User: Which surface does this nanobody cover on its target, a hemerythrin from the Bacteroidota/Chlorobiota group?

Target: MSTPAPNALDVRPLPAGRKLPTALAIFEDLEAGDSFVLVDDSDPTALRTGIEAERPGGVRWVALEEGPPVWSVRVRRRLPE

Starting nanobody: EVQLVESGGGLVQPGGSLRLSCAASGFLLFTREMSWVRQAPGKGLEWIGRIDFYDSINYNPSLESLVTISRDNSKNTLYLQMNSLRAEDTATYYCARLIHNGLILVTGHYKEVWGQGTTVTVSS

In silico complex, binder last:
Amino acid sequence: MSTPAPNALDVRPLPAGRKLPTALAIFEDLEAGDSFVLVDDSDPTALRTGIEAERPGGVRWVALEEGPPVWSVRVRRRLPE
Amino acid sequence: EVQLVESGGGLVQPGGSLRLSCAASGFLLFTREMSWVRQAPGKGLEWIGRIDFYDSINYNPSLESLVTISRDNSKNTLYLQMNSLRAEDTATYYCARLIHNGLILVTGHYKEVWGQGTTVTVSS
Repeated sequence: MSTPAPNALDVRPLPAGRKLPTALAIFEDLEAGDSFVLVDDSDPTALRTGIEAERPGGVRWVALEEGPPVWSVRVRRRLPE
Repeated sequence: EVQLVESGGGLVQPGGSLRLSCAASGFLLFTREMSWVRQAPGKGLEWIGRIDFYDSINYNPSLESLVTISRDNSKNTLYLQMNSLRAEDTATYYCARLIHNGLILVTGHYKEVWGQGTTVTVSS
């Protein structure tokens, strides 16, 4: 488990079925314009897809580290246009 | 509307056992750190323990031998099992959603959520 950083969510310890609900709960807590860093032991494309389905056009993803073995992405809640 | 409703309190004999429930609505318990807290008559709040979204459980060391926290995700319900109850365990017991476990910082809409409490009386 990586050491905590401000607004970081490490999903590596979570069972696969809990990763999306947990990431989505954290995303929904963000103010518009805020972000968190998601850390995963697998390609987070499915997580991206799930969050984008709930908030179409409301998510910005910036890859910070490409795995394997660890992926890190910044997940930002966009301001309304 | 986020809500927590405790139940299962009542009168119990010294040495007895009791399981309290905390039913949550409006959010999924397994996505959050959840705590149990109690308040004895005329006393301040005493933290009992927590379970986080990694399923890591931590207890107040003075209560650790008496209590067990668990969660049933399919019922969205948190439990506090209490054993070997003593008169000093008489209190109102609350479940609470606090901001998080201190290992991951989350900004945004962090609001504490408390239930109304359930009263446990340990008396001969």

Model: It covers the target's helical face from R18 to D29, the stretch from N7 to L14, and an acidic edge around E31. Both chains are numbered sequentially, without an antibody scheme. All structures and binding effects here are computed predictions, not laboratory measurements.

User: Round 1 pairs the binder mutations Y54Q and L105P. What happens?

Model: In CDR2, Y54 hydrogen-bonds to the target's D10 backbone and rests against P13 and L14. In CDR3, L105 grazes target residues A5 to A8. The pair is a far poorer predicted binder, with no reliable placement. Losing the ring or constraining CDR3 with proline could each be responsible.

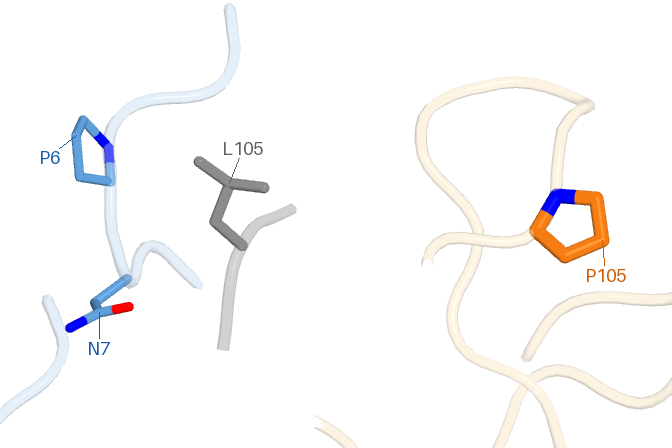
L105P near target P6 and N7, overlaid on the earlier pose, with the old side chain gray, the new orange and target residues blue. Each close-up shows one of several predicted models, with close polar atoms joined by dashes; the text follows the consensus of the predictions, so the two can differ.

User: And R32H with Y54I in round 2?

Model: R32, in CDR1, forms a salt bridge with target D29, while Y54 holds the target's D10, P13 and L14. The predicted loss is large, and the complex is uncertain. Histidine is mostly uncharged and isoleucine has no hydroxyl, so two polar links probably disappear together.

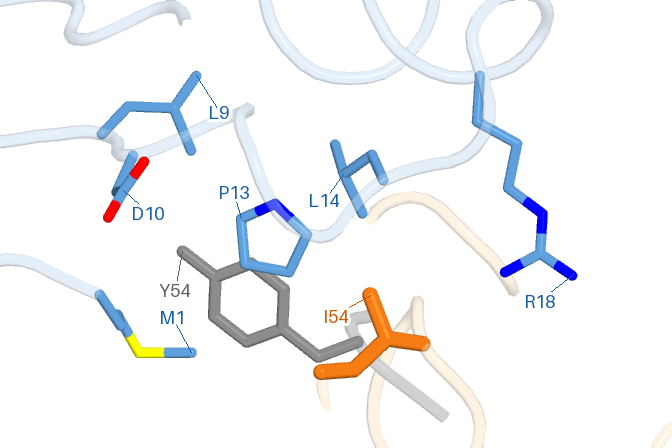
Y54I on the earlier pose, near target D10, P13 and L14.

User: What about round 3, Y54M and G108K?

Model: The same tyrosine changes alongside CDR3's G108, which brushes target D29 and E31. This is a much poorer predicted binder, without a dependable pose. Lysine seems suited to those acids, which makes the missing tyrosine the likelier cause, though neither mutation is isolated.

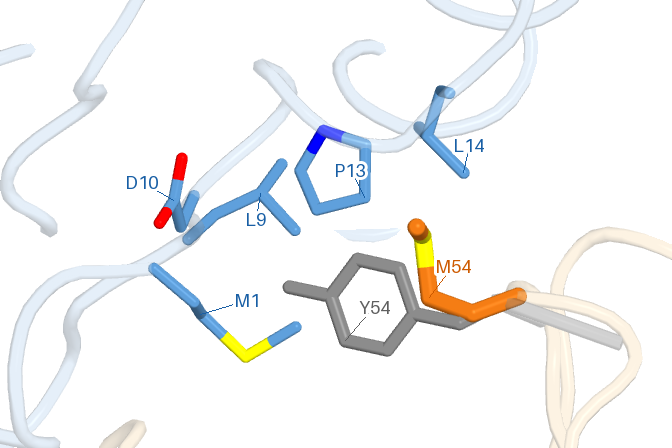
Y54M on the earlier pose, near target D10, P13 and L14.

User: Round 4 brings N101H and V106N, both in CDR3. How does it fare?

Model: N101 has no lasting target contact, and V106 only skims target N7. The variant is a better predicted binder and becomes the running best. H101 remains unengaged, but N106 lies against target E31 and D34 and hydrogen-bonds to D34. An amide plausibly suits this acidic edge better than valine, although the credit cannot be separated.

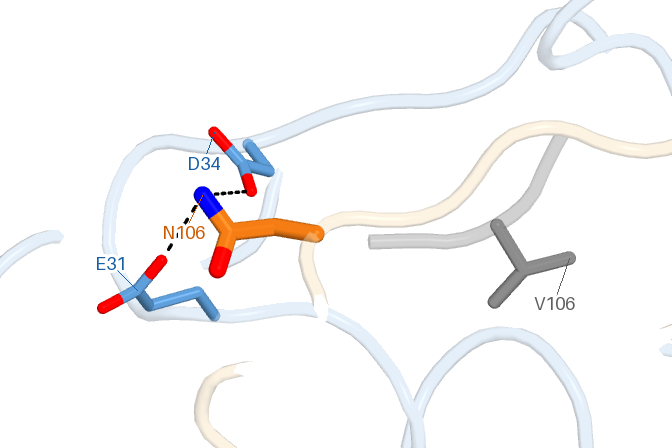
V106N on the new pose, beside target E31 and D34.

User: What does S56T do in round 5?

Model: S56, in CDR2, has no consistent partner on the target. Predicted binding is about level, so serine stays. Threonine finds no partner either, which probably explains the indifference.

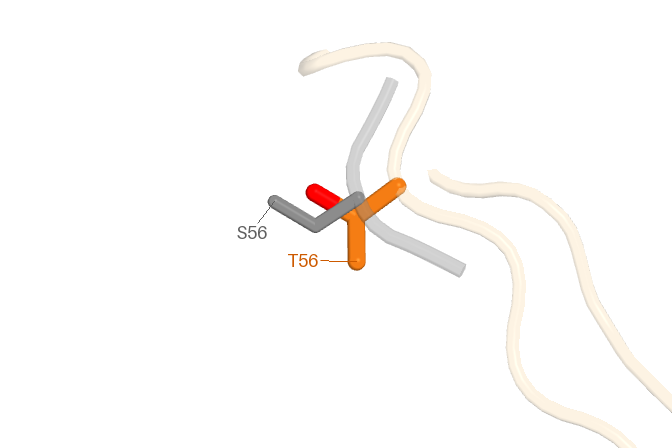
S56T, with no target residue near enough to draw.

User: And R32L in round 6?

Model: This replaces only the arginine that pairs with target D29. A large predicted loss follows, and the nanobody has no convincing placement. Leucine is shorter and uncharged, suggesting that the salt bridge is an important anchor.

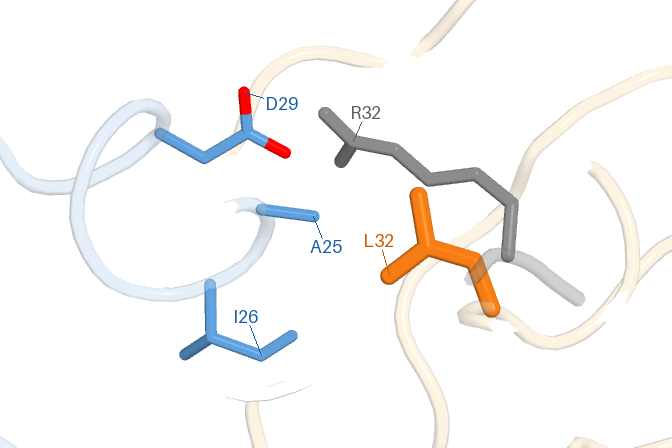
R32L near target A25, I26 and D29.

User: Round 7 combines T31Q and N106D. What is the result?

Model: T31, in CDR1, nestles against target P21, T22 and A25, while N106 meets target E31 and D34. The combination is a far poorer predicted binder, with no trustworthy pose. Glutamine may crowd the helix, and aspartate may be repelled by the two acids.

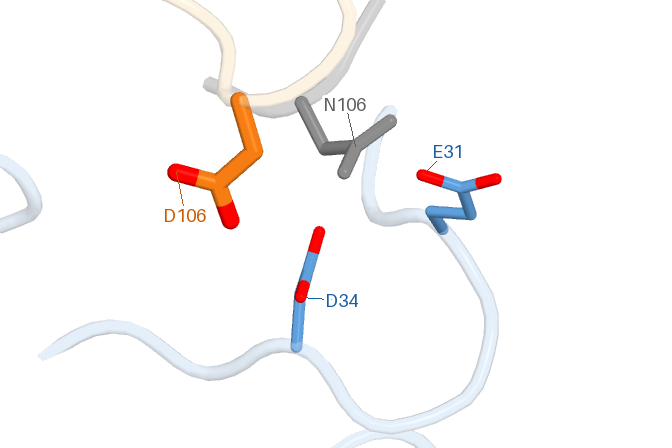
N106D on the earlier pose, beside target E31 and D34.

User: How about F53I in round 8?

Model: F53, in CDR2, presses on target L9 and T22, and its backbone hydrogen-bonds to target R18. The mutation gives a predicted gain and joins the running best. Yet I53 only brushes target L9, L14, R18 and T22, while binder L105 and N106 lose their packing against target I26 and E31, respectively. The contacts do not explain this gain.

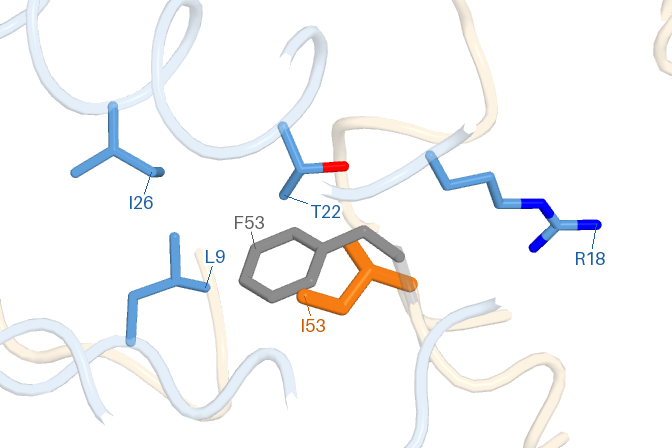
F53I among target L9, R18, T22 and I26.

User: What comes of L105T in round 9?

Model: L105 now leans on target D29. Predicted binding hardly moves, and leucine is retained. T105 just reaches target N7, so the leucine's contact with the charged D29 is probably worth little.

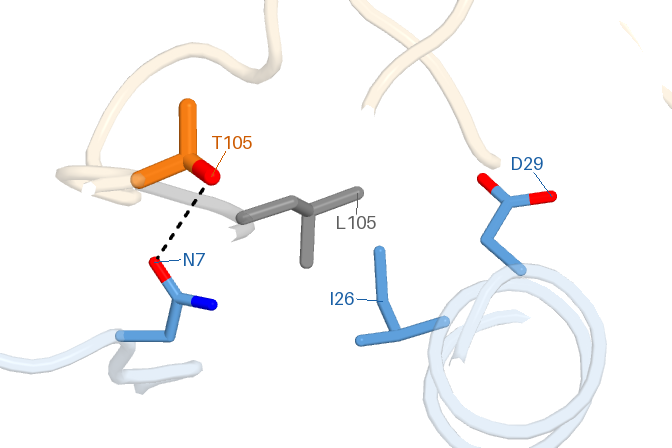
L105T near target N7, I26 and D29.

User: And round 10, R50S with Y54L?

Model: R50, in CDR2, makes no persistent target contact, whereas Y54 still engages target D10, P13 and L14. The result is a large predicted loss with no settled pose. Y54L is the likelier culprit, since leucine offers hydrophobic bulk without a flat ring or hydroxyl.

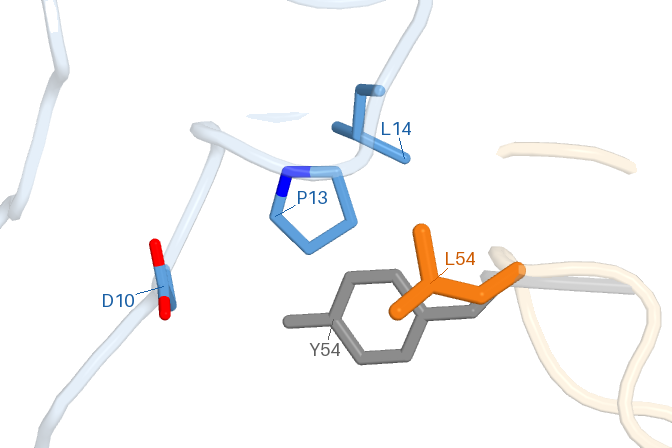
Y54L on the earlier pose, near target D10, P13 and L14.

User: Round 11 is H101S. What changes?

Model: H101 by now lightly touches target M1 and P4. The variant is a comparable predicted binder, so histidine stays. S101 has no regular contact, suggesting that those touches near the start of the target chain are dispensable.

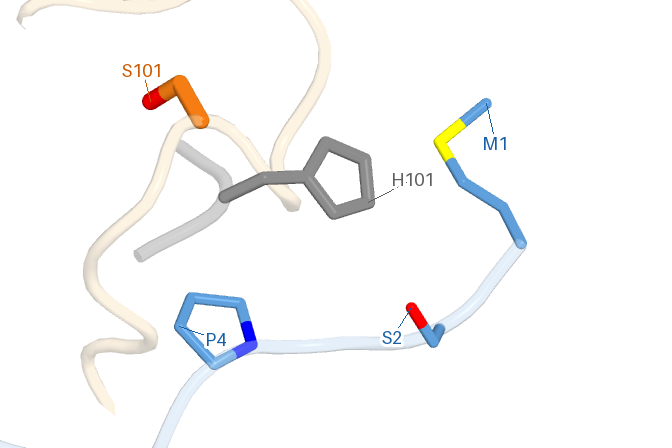
H101S near target M1, S2 and P4.

User: What about Y54F and L105V in round 12?

Model: Y54 has its bond to target D10 and its packing against P13 and L14, and L105 rests on target D29. The pair makes a much poorer predicted binder. F54 keeps the packing but loses the hydrogen bond, while V105 moves against target I26. This points to the tyrosine's hydroxyl, though valine may share the blame.

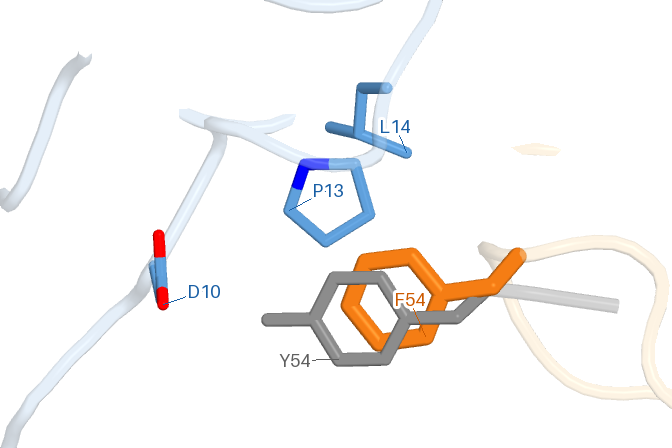
Y54F beside target D10, P13 and L14.

User: And R50N alone in round 13?

Model: R50 still lacks a stable target partner. There is no clear predicted gain or loss, and the running best stands. N50 is equally unengaged, and this tolerance supports attributing round 10 mainly to Y54L.

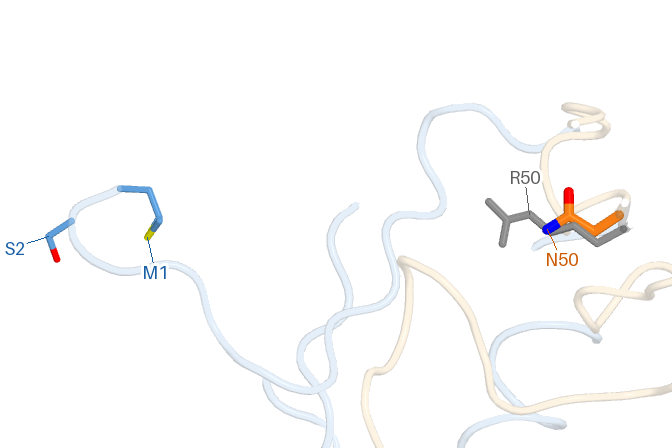
R50N near target M1 and S2.

User: Round 14 has I53W and N106H. How do they do?

Model: I53 skims target L9, L14, R18 and T22, and N106 now only grazes target D34. Together they give a predicted loss. W53 sits against target L9, T22 and I26, and H106 hydrogen-bonds to target N7, but binder H100 loses its packing on I26. The bulky tryptophan may displace CDR3, offsetting the added contacts.

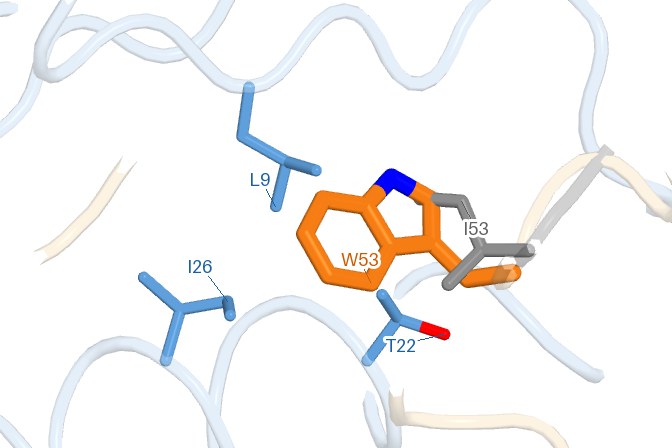
I53W among target L9, T22 and I26.

User: What follows from G108R and H109G in round 15?

Model: Both CDR3 residues face target E31: G108 brushes it, and H109 packs against it with a hydrogen bond. This is a better predicted binder, and both mutations enter the running best. R108 forms a salt bridge with target D34, while G109 only skims target D29 and E31. Binder L105 takes over target I26 from binder H100 and L103, and the backbone of N106 bonds to target N7. Charge pairing probably helps, perhaps with glycine letting the loop resettle, but neither mutation appears alone.

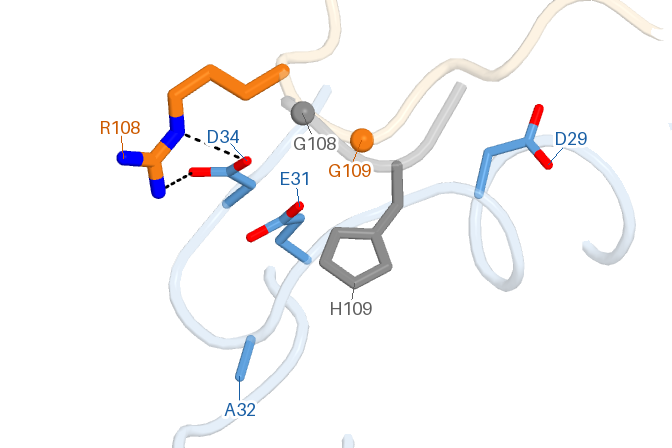
G108R and H109G near target D29, E31, A32 and D34.

User: And Y54H in round 16?

Model: Only the tyrosine against target D10, P13 and L14 changes. The predicted loss is large, leaving no reliable pose. Histidine is aromatic and can hydrogen-bond, but is probably too short to reach D10 while covering the other two.

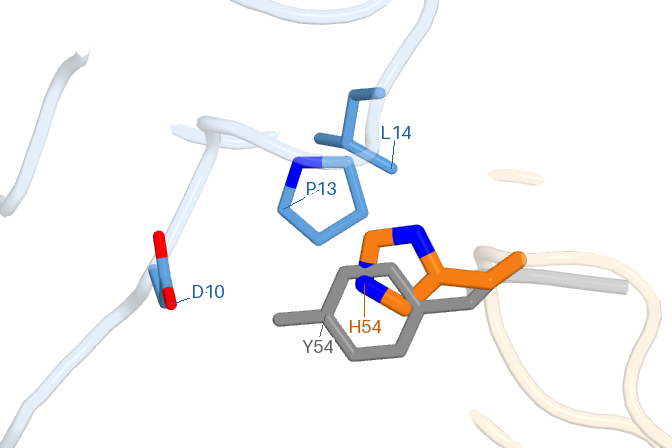
Y54H on the earlier pose, near target D10, P13 and L14.

User: Round 17 pairs F30N with L105F. What happens?

Model: F30, in CDR1, lies against target R18 and P21, and L105 now covers target A8, L9 and I26. The variant is a far poorer predicted binder. N30 keeps R18 but loses P21, and binder T31 loses target A25. New backbone hydrogen bonds link N30 and binder I53 to target R18, and F105 to target N7, but apparently cannot replace the hydrophobic packing.

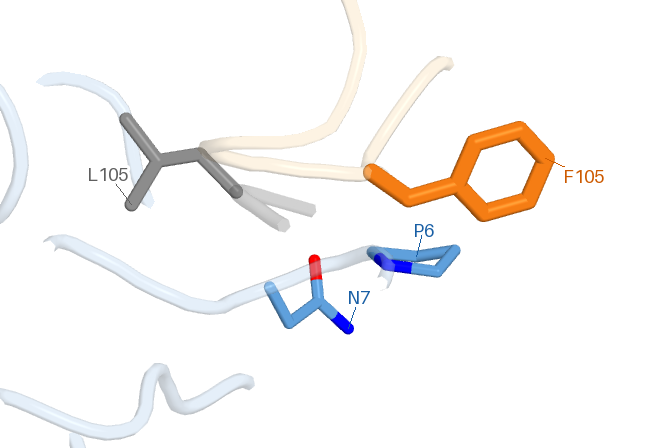
L105F on the new pose, near target P6 and N7.

User: And F30N with I104T in round 18?

Model: F30 again starts against target R18 and P21, while CDR3's I104 shares a backbone-to-backbone hydrogen bond with target A8. A large predicted loss results. T104 bonds to the target's N7 backbone instead, binder L103 gains target L9, and the I53 backbone bonds to target R18. Once more N30 keeps only R18, and T31 loses target A25. The repetition implicates F30N, without isolating it.

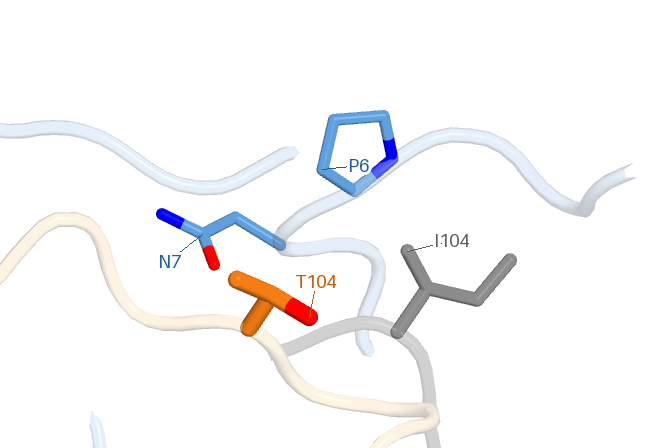
I104T on the new pose, near target P6 and N7.

User: Which design is best overall?

Model: The one from round 15, carrying F53I, N101H, V106N, G108R and H109G. It is a far better predicted binder than the start, with moderate confidence in its modelled interface.

Its sequence: EVQLVESGGGLVQPGGSLRLSCAASGFLLFTREMSWVRQAPGKGLEWIGRIDIYDSINYNPSLESLVTISRDNSKNTLYLQMNSLRAEDTATYYCARLIHHGLILNTRGYKEVWGQGTTVTVSS

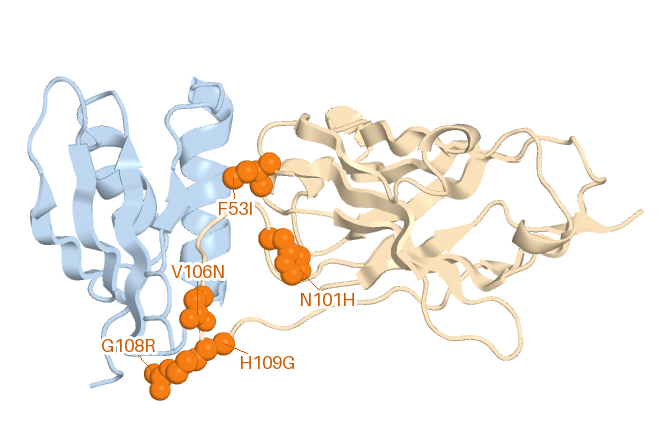
The final complex, with the target pale blue, the binder pale orange and side chains that differ from the start as orange spheres.

User: So what does this target want from a binder?

Model: The predictions favor tyrosine at binder position 54, spanning the target's D10 backbone, P13 and L14, and arginine at 32, paired with target D29. Single mutations support both. Along the helix they favor the binder's aromatic F30 and compact T31, on evidence from paired mutations, and at 53 they prefer isoleucine to phenylalanine. Binder D55 also forms a salt bridge with target R18, though it is never varied.

In CDR3, the favored arrangement has backbone bonds from I104 and N106 to target A8 and N7, hydrophobic L105 against target L9 and I26, and positive R108 facing target D34, followed by glycine. Binder positions 50, 56 and 101 tolerate the single mutations tried. The predictions argue against replacing Y54 or R32 and, less directly, against a small polar residue at 30, extra bulk at 31 or 53, or an acid at 106 beside the target's acidic edge.